The target was a DUF1579 domain-containing protein from Polyangiales, possibly represented here by a single domain.

Target sequence: MRRLTGAWSARIKHYERPNQPPRESSGEFLARMDIGGLFLCREVNFGMAGFQGRGITGYDASRGTYVGTWVDSTSPLIYRTEGHFDARGVYCEHSEVPSANGASNRLRLTTEVIAPNQMLLRIYEPDEVGNETLVIQIEHTRRRFID

Starting sequence of the 94-residue helical minibinder: NKLFKIAFAEFKFLYKRFKLFLEEAIDEYNIKENLQKEGRKKIDEAFKFYKKDMYKMKDKYGNDPKKMIKTNKKILDKSEKEYKKIIKKVIEKN

Predicted structure:
């Protein structure tokens, strides 16, 4: 989890249509270990777009996985997250919305530190058959005080 | 006011960014404890000082989006310069 910490600028690509270039936007990302060093606390702000989000993630030793929550300014929903690091060190997680009616929407996310100052987030959405389509890619560049 | 809420969120995010930068500098330069406390205090004091300017902006330009955007940028630039100055001074004194 410590490799994800820091201040990051974000370049967001939205893959809205399969045969068209993605729509691009930008944002800011912060992550730190907090609450006795037990939790990764993540925050995002997309500036004039008005999007804000926060997540808290900790390790659940009894499950052997990372568990957490995510909230953002698009709705009052509280997403539950669960994830693990794969054999390549990629953080693989899914998020779910608790539903009163039993219906659930799941997103699958991968977070990869591809260089000391570069982190790549991908978000996949299942189609009707259960195949997964890339819908968002976020290229993070680490900000440093001197930058 | 929706525009002010967005502007204030940006102002708070800048403050949080420089709090994180101060903690990174503390670790990187092995900053002495008294200077750690001074740096944290001065960052918080600067945030409180410019927060007053944010609310003055809301009161004065709440119905003028162009002036609010322009004034918000000035406040962000000034507060960023002050946060940078504080961290540089803490490193220098160490």
């Amino acid at each position: 989890m410590r490799r994800l910490t820091g201040a990051w600028s974000a370049r967001i690509k939205h893959y809205e249509r399969p045969n068209q270039p993605p729509r691009e936007s930008s944002g800011e990302f912060l992550a730190r270990m907090d609450i006795g060093g037990l939790f990764l606390c993540r925050e995002v702000n997309f500036g004039m777009a008005g999007f804000q989000g926060r997540g808290i993630t900790g390790y659940d030793a009894s499950r052997g996985t990372y568990v957490g929550t995510w909230v953002d300014s698009t709705s009052p929903l509280i997403y539950r997250t669960e994830g693990h690091f794969d054999a390549r060190g990629v953080y693989c997680e899914h998020s779910e919305v608790p539903s009163a009616n039993g219906a659930s929407n799941r997103l699958r996310l991968t977070t990869e530190v591809i260089a000391p100052n570069q982190m790549l987030l991908r978000i996949y959405e299942p189609d009707e058959v259960g195949n997964e389509t890339l819908v968002i890619q976020i290229e993070h560049t680490r900000r440093r005080f001197i930058d | 006011n929706k525009l002010f809420k967005i502007a204030f969120a940006e102002f708070k995010f800048l403050y949080k960014r420089f709090k994180l930068f101060l903690e990174e500098a503390i670790d990187e330069y092995n900053i002495k404890e008294n200077l750690q406390k001074e740096g944290r205090k001065k960052i918080d004091e600067a945030f409180k000082f410019y927060k007053k300017d944010m609310y003055k902006m809301k009161d004065k330009y709440g119905n003028d989006p162009k002036k609010m955007i322009k004034t918000n940028k000035k406040i962000l630039d000034k507060s960023e310069k002050e946060y940078k100055k504080i961290i540089k001074k803490v490193i220098e004194k160490n």

The target site combined strand residues, including Ala7, Glu28 to Leu30 and Glu43 to Asn45, with loops containing Gly6, Gly47, Met48, Gly50 and the C-terminal stretch from Arg143 to Asp147. The binder approached it with helices 1 and 3. All structures and binding outcomes were computed, not measured. Each mutant was made from, and compared with, the current lead, initially the starting design.

Predicted binding remained comparable after mutation of binder isoleucine 87 to valine, in helix 3. Both branched side chains packed against target Phe145, so the loss of a methyl group appeared tolerable here. The backbone of binder Ala9 also gained a hydrogen bond to target Asn45. The mutation was not retained.

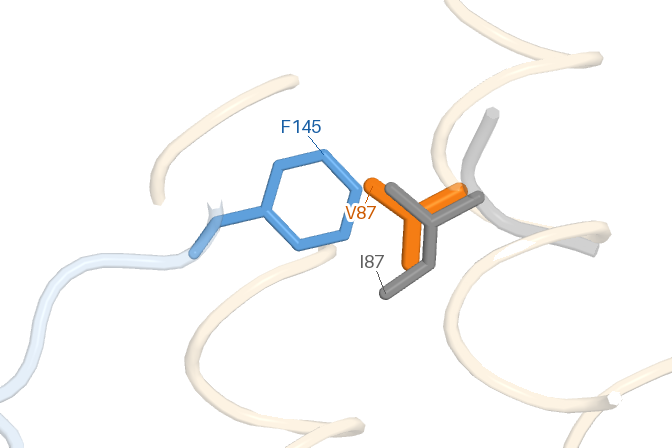
Isoleucine 87 to valine beside target Phe145, with the old side chain gray, the new one orange and target residues blue. Here and below, any dashes link polar atoms that lie close in one sampled model; the discussion ignores those that don't recur across predictions.

For the binder carrying alanine 9 to glycine, lysine 16 to phenylalanine and lysine 84 to arginine, predicted association was disfavored relative to the current lead. Gly9 formed a backbone hydrogen bond to target Asn45, and Arg84 preserved the packing on target Phe145. Phe16, however, gave up the salt bridge to target Glu43 and only grazed that residue and Leu30. The lost bridge and glycine's low helix propensity were both plausible, unseparated causes.

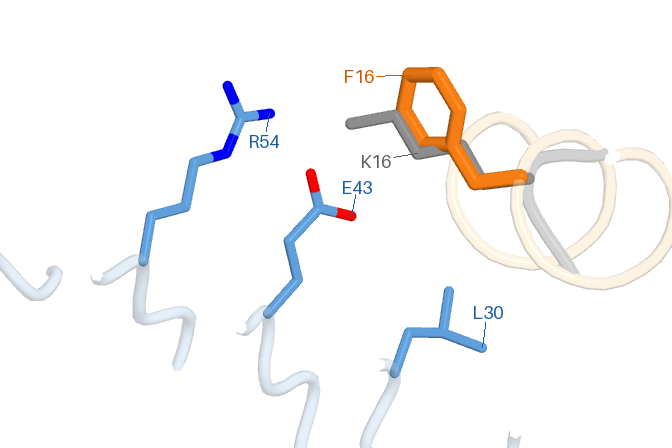
Lysine 16 to phenylalanine, with target Leu30, Glu43 and Arg54.

Predicted binding was essentially unchanged after mutation of binder alanine 9 to serine. This helix 1 alanine had only brushed target Asn45 and Gln52, whereas serine hydrogen-bonded to Asn45 through both side chain and backbone. Binder Ile6 lost contact with target Gly50. Exposed hydrogen bonds compete with water, which may explain the lack of gain.

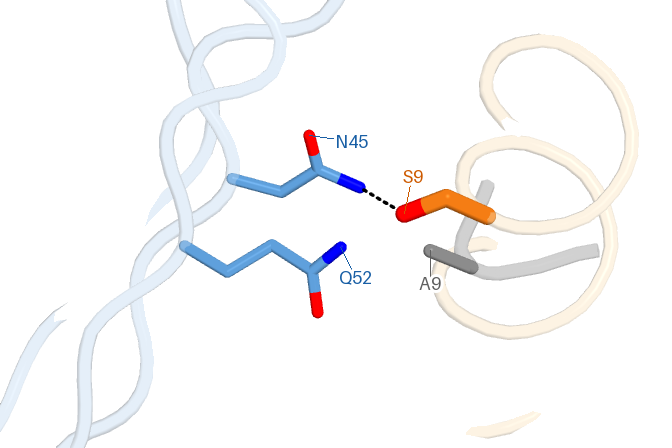
Alanine 9 to serine, with target Asn45 and Gln52.

Mutation of binder isoleucine 87 to arginine was predicted to be highly unfavorable for binding. Arginine still reached target Phe145, but binder Lys88 lost its packing on that ring, and binder Ile6 left target Gly50. A long, charged side chain probably suited this nonpolar contact less well than isoleucine or valine.

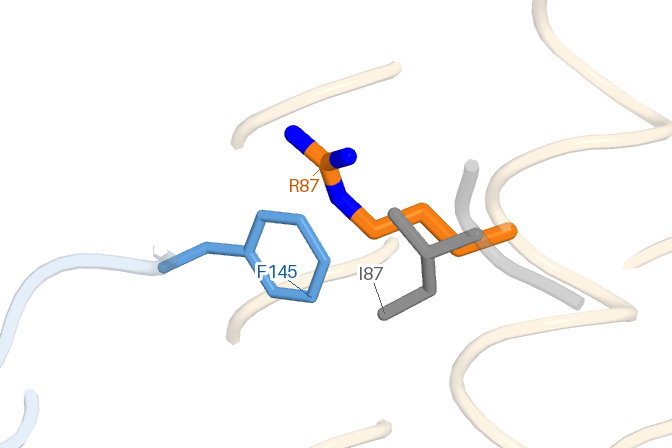
Isoleucine 87 to arginine, with target Phe145.

With phenylalanine 13 mutated to glutamine, the binder was predicted to hold the target less firmly. The helix 1 ring had lain across target Glu28, Phe29, Leu30, Glu43, Val44 and Asn45. Glutamine packed only on Asn45 and hydrogen-bonded to Glu28. Binder Arg17 added packing on target Glu28 while Ile6 lost target Gly50. The new polar contact apparently could not replace broad coverage of the strands.

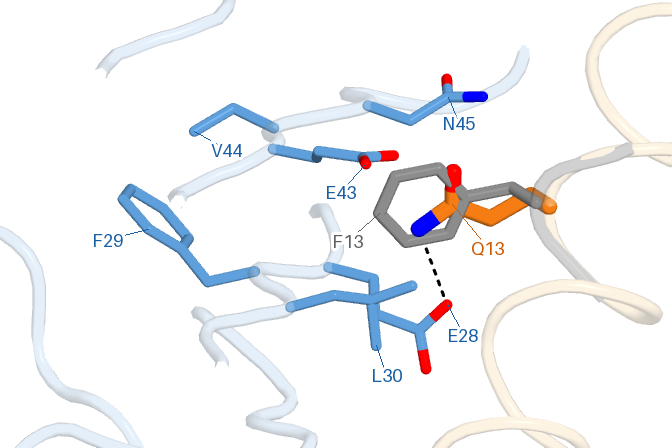
Phenylalanine 13 to glutamine, with target Glu28 to Leu30 and Glu43 to Asn45.

Modelled binding deteriorated after mutation of binder isoleucine 6 to glutamine, phenylalanine 13 to leucine and lysine 88 to arginine. Gln6 kept target Met48 but not Gly50, and Leu13 covered only target Glu28, Leu30 and Asn45. Binder Arg17 also left target Leu30. Arg88 added a salt bridge to target Asp147, but the thinner packing along helix 1 may have outweighed it.

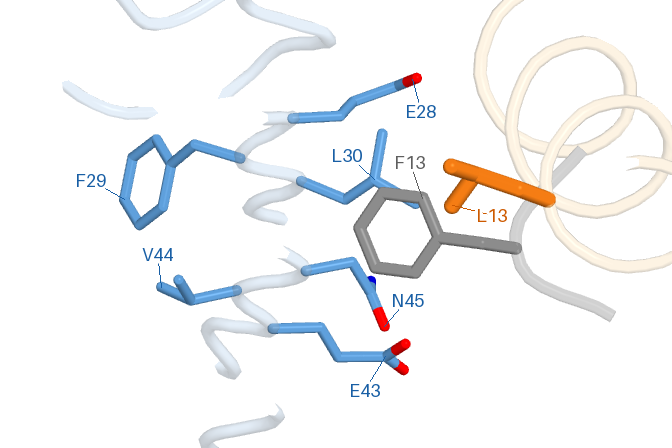
Phenylalanine 13 to leucine, with target Glu28 to Leu30 and Glu43 to Asn45.

For the binder carrying alanine 9 to asparagine, predicted association was on par with the current lead. The amide hydrogen-bonded to target Gln52, while binder Ile6 lost target Gly50 and binder Phe13 lost target Phe29. As with serine, an added polar contact brought no net benefit, and the starting design remained the current lead.

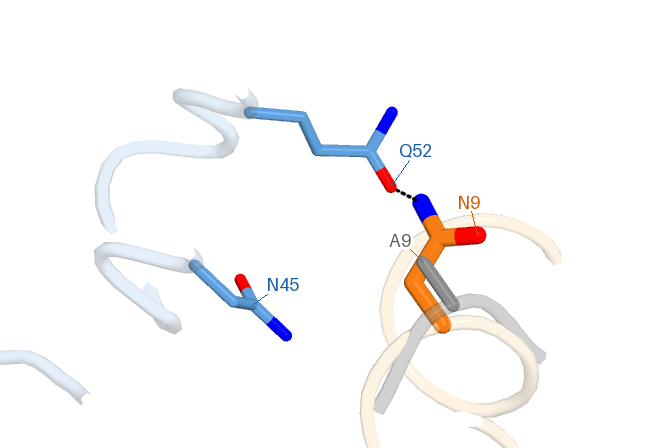
Alanine 9 to asparagine, with target Asn45 and Gln52.

Predicted binding was greatly reduced after mutation of binder arginine 17 to phenylalanine. The helix 1 arginine had formed a salt bridge with target Glu28 and packed on target Leu30 and Arg143, despite the latter's like charge. The mutant could not be placed reliably on the target. A rigid, uncharged ring presumably could not reproduce arginine's combination of flexible packing and charge pairing.

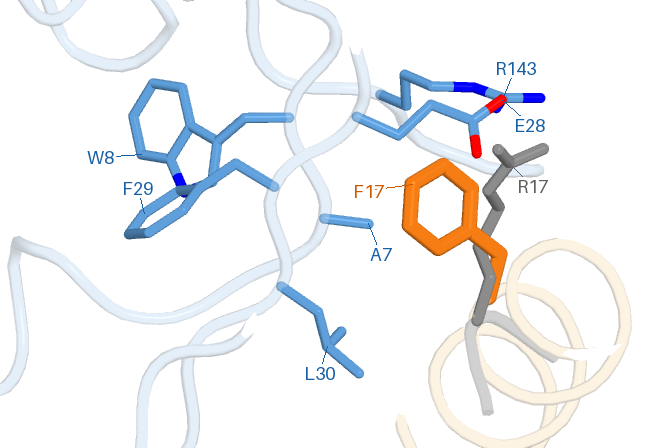
Arginine 17 to phenylalanine, with target Ala7, Trp8, Glu28 to Leu30 and Arg143.

Mutation of binder alanine 25 to tyrosine was predicted to be favorable for binding. Alanine, farther along helix 1, had made no consistent target contact. Tyrosine packed against target Arg144, Phe145 and Ile146 and hydrogen-bonded to the backbone of the latter two, while binder Glu28 gained a salt bridge to target Arg144. A large ring with a polar tip seemed well matched to a loop offering both nonpolar side chains and accessible backbone. This mutant became the current lead.

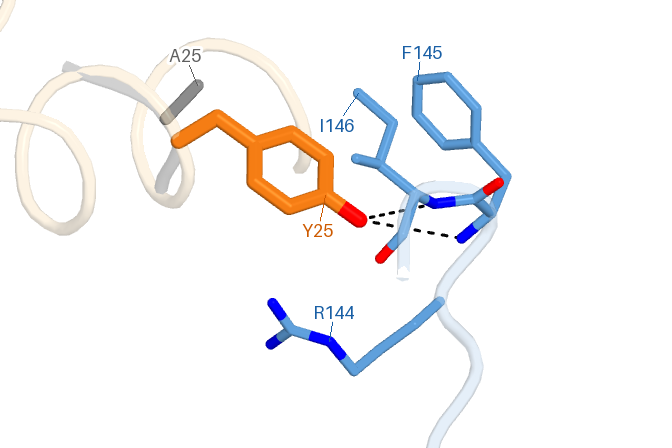
Alanine 25 to tyrosine, with target Arg144, Phe145 and Ile146.

With isoleucine 87 mutated to valine in this new background, the binder was predicted to hold the target far less firmly. Valine still packed on target Phe145, and the only contact lost was the packing of binder Lys16 on target Glu43. The contacts did not explain so large a decline from a previously neutral mutation, and it was not retained.

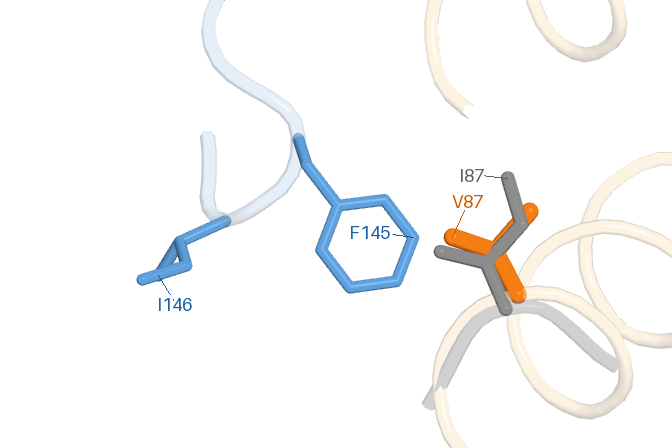
Isoleucine 87 to valine, with target Phe145 and Ile146.

Predicted binding deteriorated sharply after mutation of binder phenylalanine 13 to leucine alone. No dependable binding mode emerged to replace the one in which the ring spanned the target strands. Leucine is nonpolar but smaller and not flat, suggesting that this position required aromatic size and shape as well as hydrophobicity.

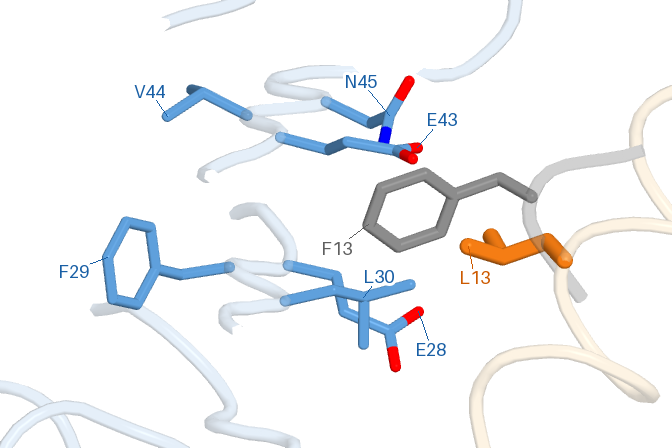
Phenylalanine 13 to leucine, with target Glu28 to Leu30 and Glu43 to Asn45.

For the binder carrying phenylalanine 13 to asparagine, predicted association was strongly disfavored relative to the current lead. Asparagine hydrogen-bonded to target Glu28 but kept none of the ring's packing. Binder Leu3, Ile6 and Glu10 also lost target Met48, Gly50 and Gly47, respectively, suggesting that Phe13 helped seat the beginning of helix 1 against that loop.

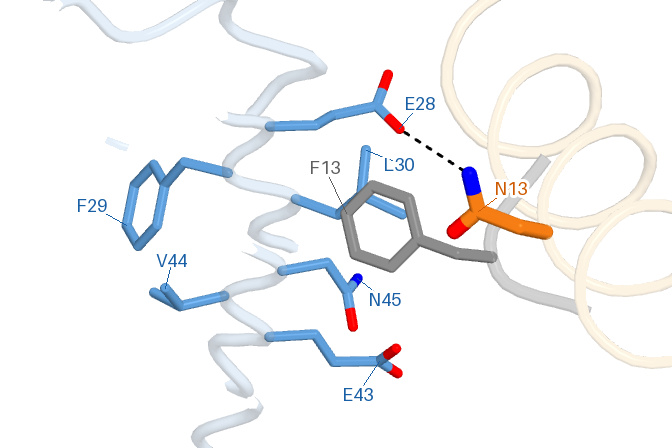
Phenylalanine 13 to asparagine, with target Glu28 to Leu30 and Glu43 to Asn45.

Predicted binding improved after mutation of binder phenylalanine 21 to glutamine, in helix 1. The ring had packed on target Ala7, Arg143, Arg144 and Phe145. Glutamine kept Ala7 and Phe145 and hydrogen-bonded to the Arg143 backbone. Binder Leu20 gained target Leu30 and binder Tyr29 gained target Ile146, although Lys16 lost its packing on target Glu43. The slimmer amide may have satisfied the loop backbone while letting neighboring residues settle closer. This mutant became the current lead.

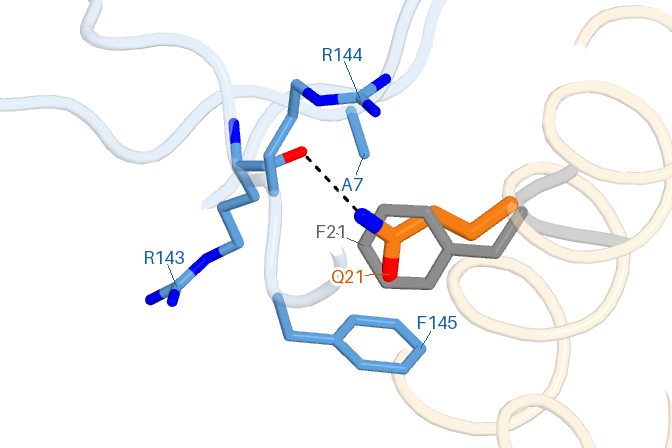
Phenylalanine 21 to glutamine, with target Ala7, Arg143, Arg144 and Phe145.

Combined mutation of binder methionine 54 to tyrosine, asparagine 72 to histidine and isoleucine 87 to valine was predicted to be favorable for binding. Position 54, in helix 2, had no persistent target contact before or after. In helix 3, His72 packed on target Met48, which asparagine had scarcely reached, and Val87 maintained contact with target Phe145. Binder Ala7 also gained target Met48. Fuller enclosure of that methionine was a plausible explanation, but no mutation could be credited individually. All three were carried forward.

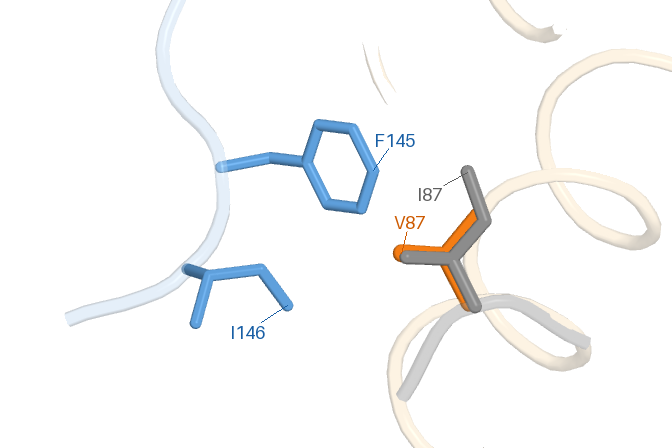
Isoleucine 87 to valine, with target Phe145 and Ile146.

With glutamine 21 mutated to phenylalanine, glutamate 28 to aspartate and tyrosine 29 to phenylalanine, the binder was predicted to hold the target less firmly. Phe21 restored its earlier packing but forfeited the hydrogen bond to the target Arg143 backbone. The shorter Asp28 lost the salt bridge to target Arg144, and binder Phe29 did not maintain contact with target Ile146. Binder Arg17, Leu20 and Tyr25 also shed packing contacts, while Lys16 regained one. The decline could have reflected any of these losses.

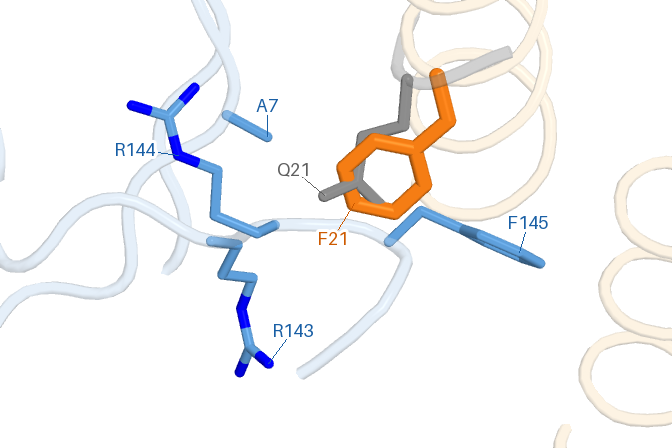
Glutamine 21 to phenylalanine, with target Ala7, Arg143, Arg144 and Phe145.

Modelled binding deteriorated severely after mutation of binder phenylalanine 13 to lysine, and the position of the binder became uncertain. Although target Glu28 and Glu43 bordered this position, a flexible cation apparently could not substitute for the ring, consistent with the leucine, glutamine and asparagine mutants.

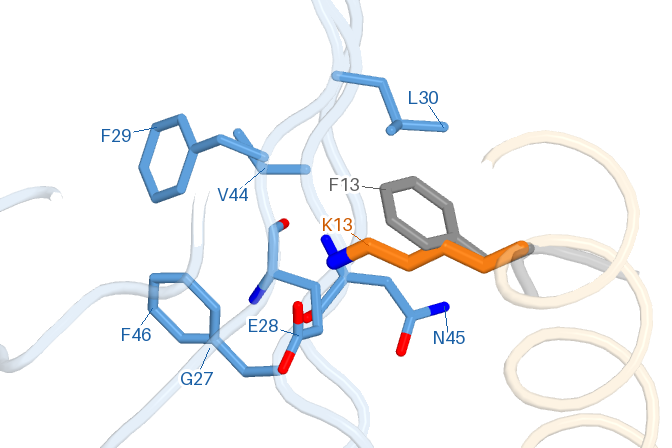
Phenylalanine 13 to lysine, laid onto the earlier design's pose, with target Gly27 to Leu30 and Val44 to Phe46.

For the binder carrying leucine 20 to lysine, tyrosine 25 to phenylalanine and tyrosine 29 to isoleucine, predicted association was strongly disfavored relative to the current lead. No credible complex was obtained. The mutations put a charge where leucine had packed on target Gly6 and Leu30, removed the Tyr25 hydroxyl, and replaced a ring that had contacted target Ile146. Each could have contributed.

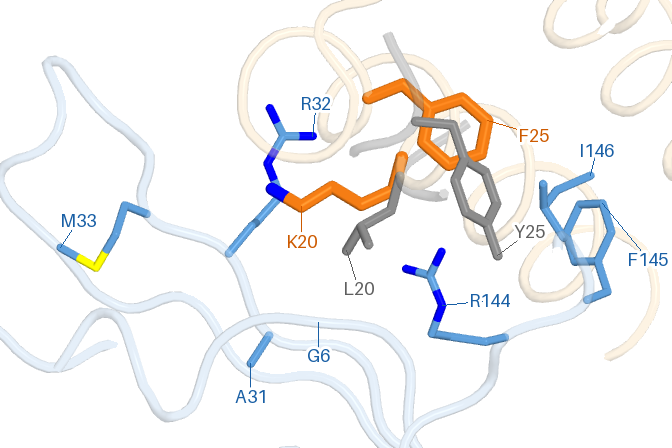
Tyrosine 25 to phenylalanine and leucine 20 to lysine, laid onto the earlier design's pose, with target Gly6, Ala31 to Met33 and Arg144 to Ile146.

Predicted binding was reduced after mutation of binder tyrosine 25 to tryptophan. The indole packed on target Phe145 and Ile146 but lost Arg144 and the backbone hydrogen bonds. The salt bridges from binder Arg17 to target Glu28 and from binder Glu28 to target Arg144 also disappeared, as did the contact of binder Tyr29 with target Ile146. Tyrosine's shape and hydroxyl therefore seemed to matter more than aromatic bulk.

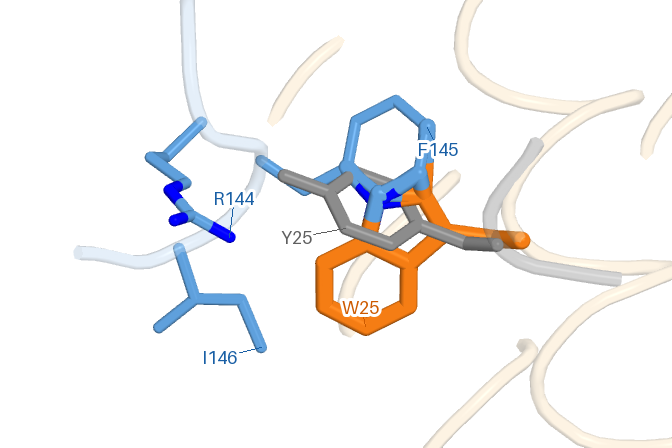
Tyrosine 25 to tryptophan, with target Arg144, Phe145 and Ile146.

The best design overall carried phenylalanine 21 to glutamine, alanine 25 to tyrosine, methionine 54 to tyrosine, asparagine 72 to histidine and isoleucine 87 to valine. Its interface was modelled with confidence, and its predicted binding was far better than that of the starting design.

Final sequence: NKLFKIAFAEFKFLYKRFKLQLEEYIDEYNIKENLQKEGRKKIDEAFKFYKKDYYKMKDKYGNDPKKMIKTHKKILDKSEKEYKKIVKKVIEKN

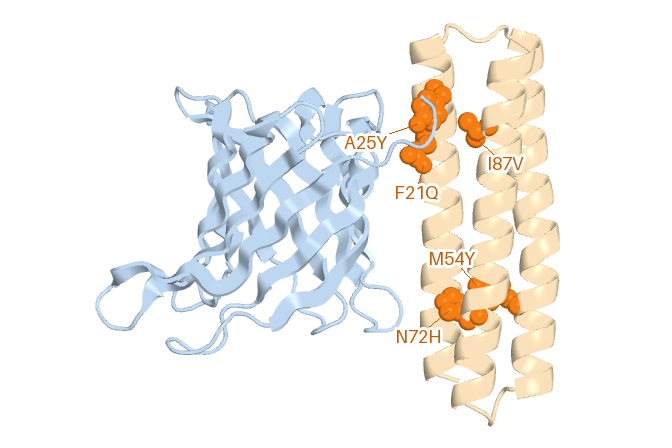
The final complex, with the target pale blue, the binder pale orange and side chains differing from the start as orange spheres.

Overall, the predictions favored an interface carried mainly by binder helix 1. Over the target strands, they favored phenylalanine at position 13, with Arg17 paired to target Glu28 and, less certainly, Lys16 paired to target Glu43 and Leu20 packed on target Leu30. At the target's C-terminal loop, they favored side chains that combined packing with backbone hydrogen bonds, namely Gln21 and Tyr25, flanked by binder Glu28 against target Arg144 and binder Tyr29 against target Ile146. Target Phe145 suited a branched nonpolar residue at binder position 87, although the effect of valine varied with background. Packing around target Met48 by binder Leu3, Ile6, Ala7 and His72 accompanied the best design, but none of these positions was tested alone. Polar residues at position 9 offered no predicted gain. The changes to avoid, by these predictions, were aliphatic, polar or charged replacements of Phe13, phenylalanine at 17, tryptophan at 25 and arginine at 87.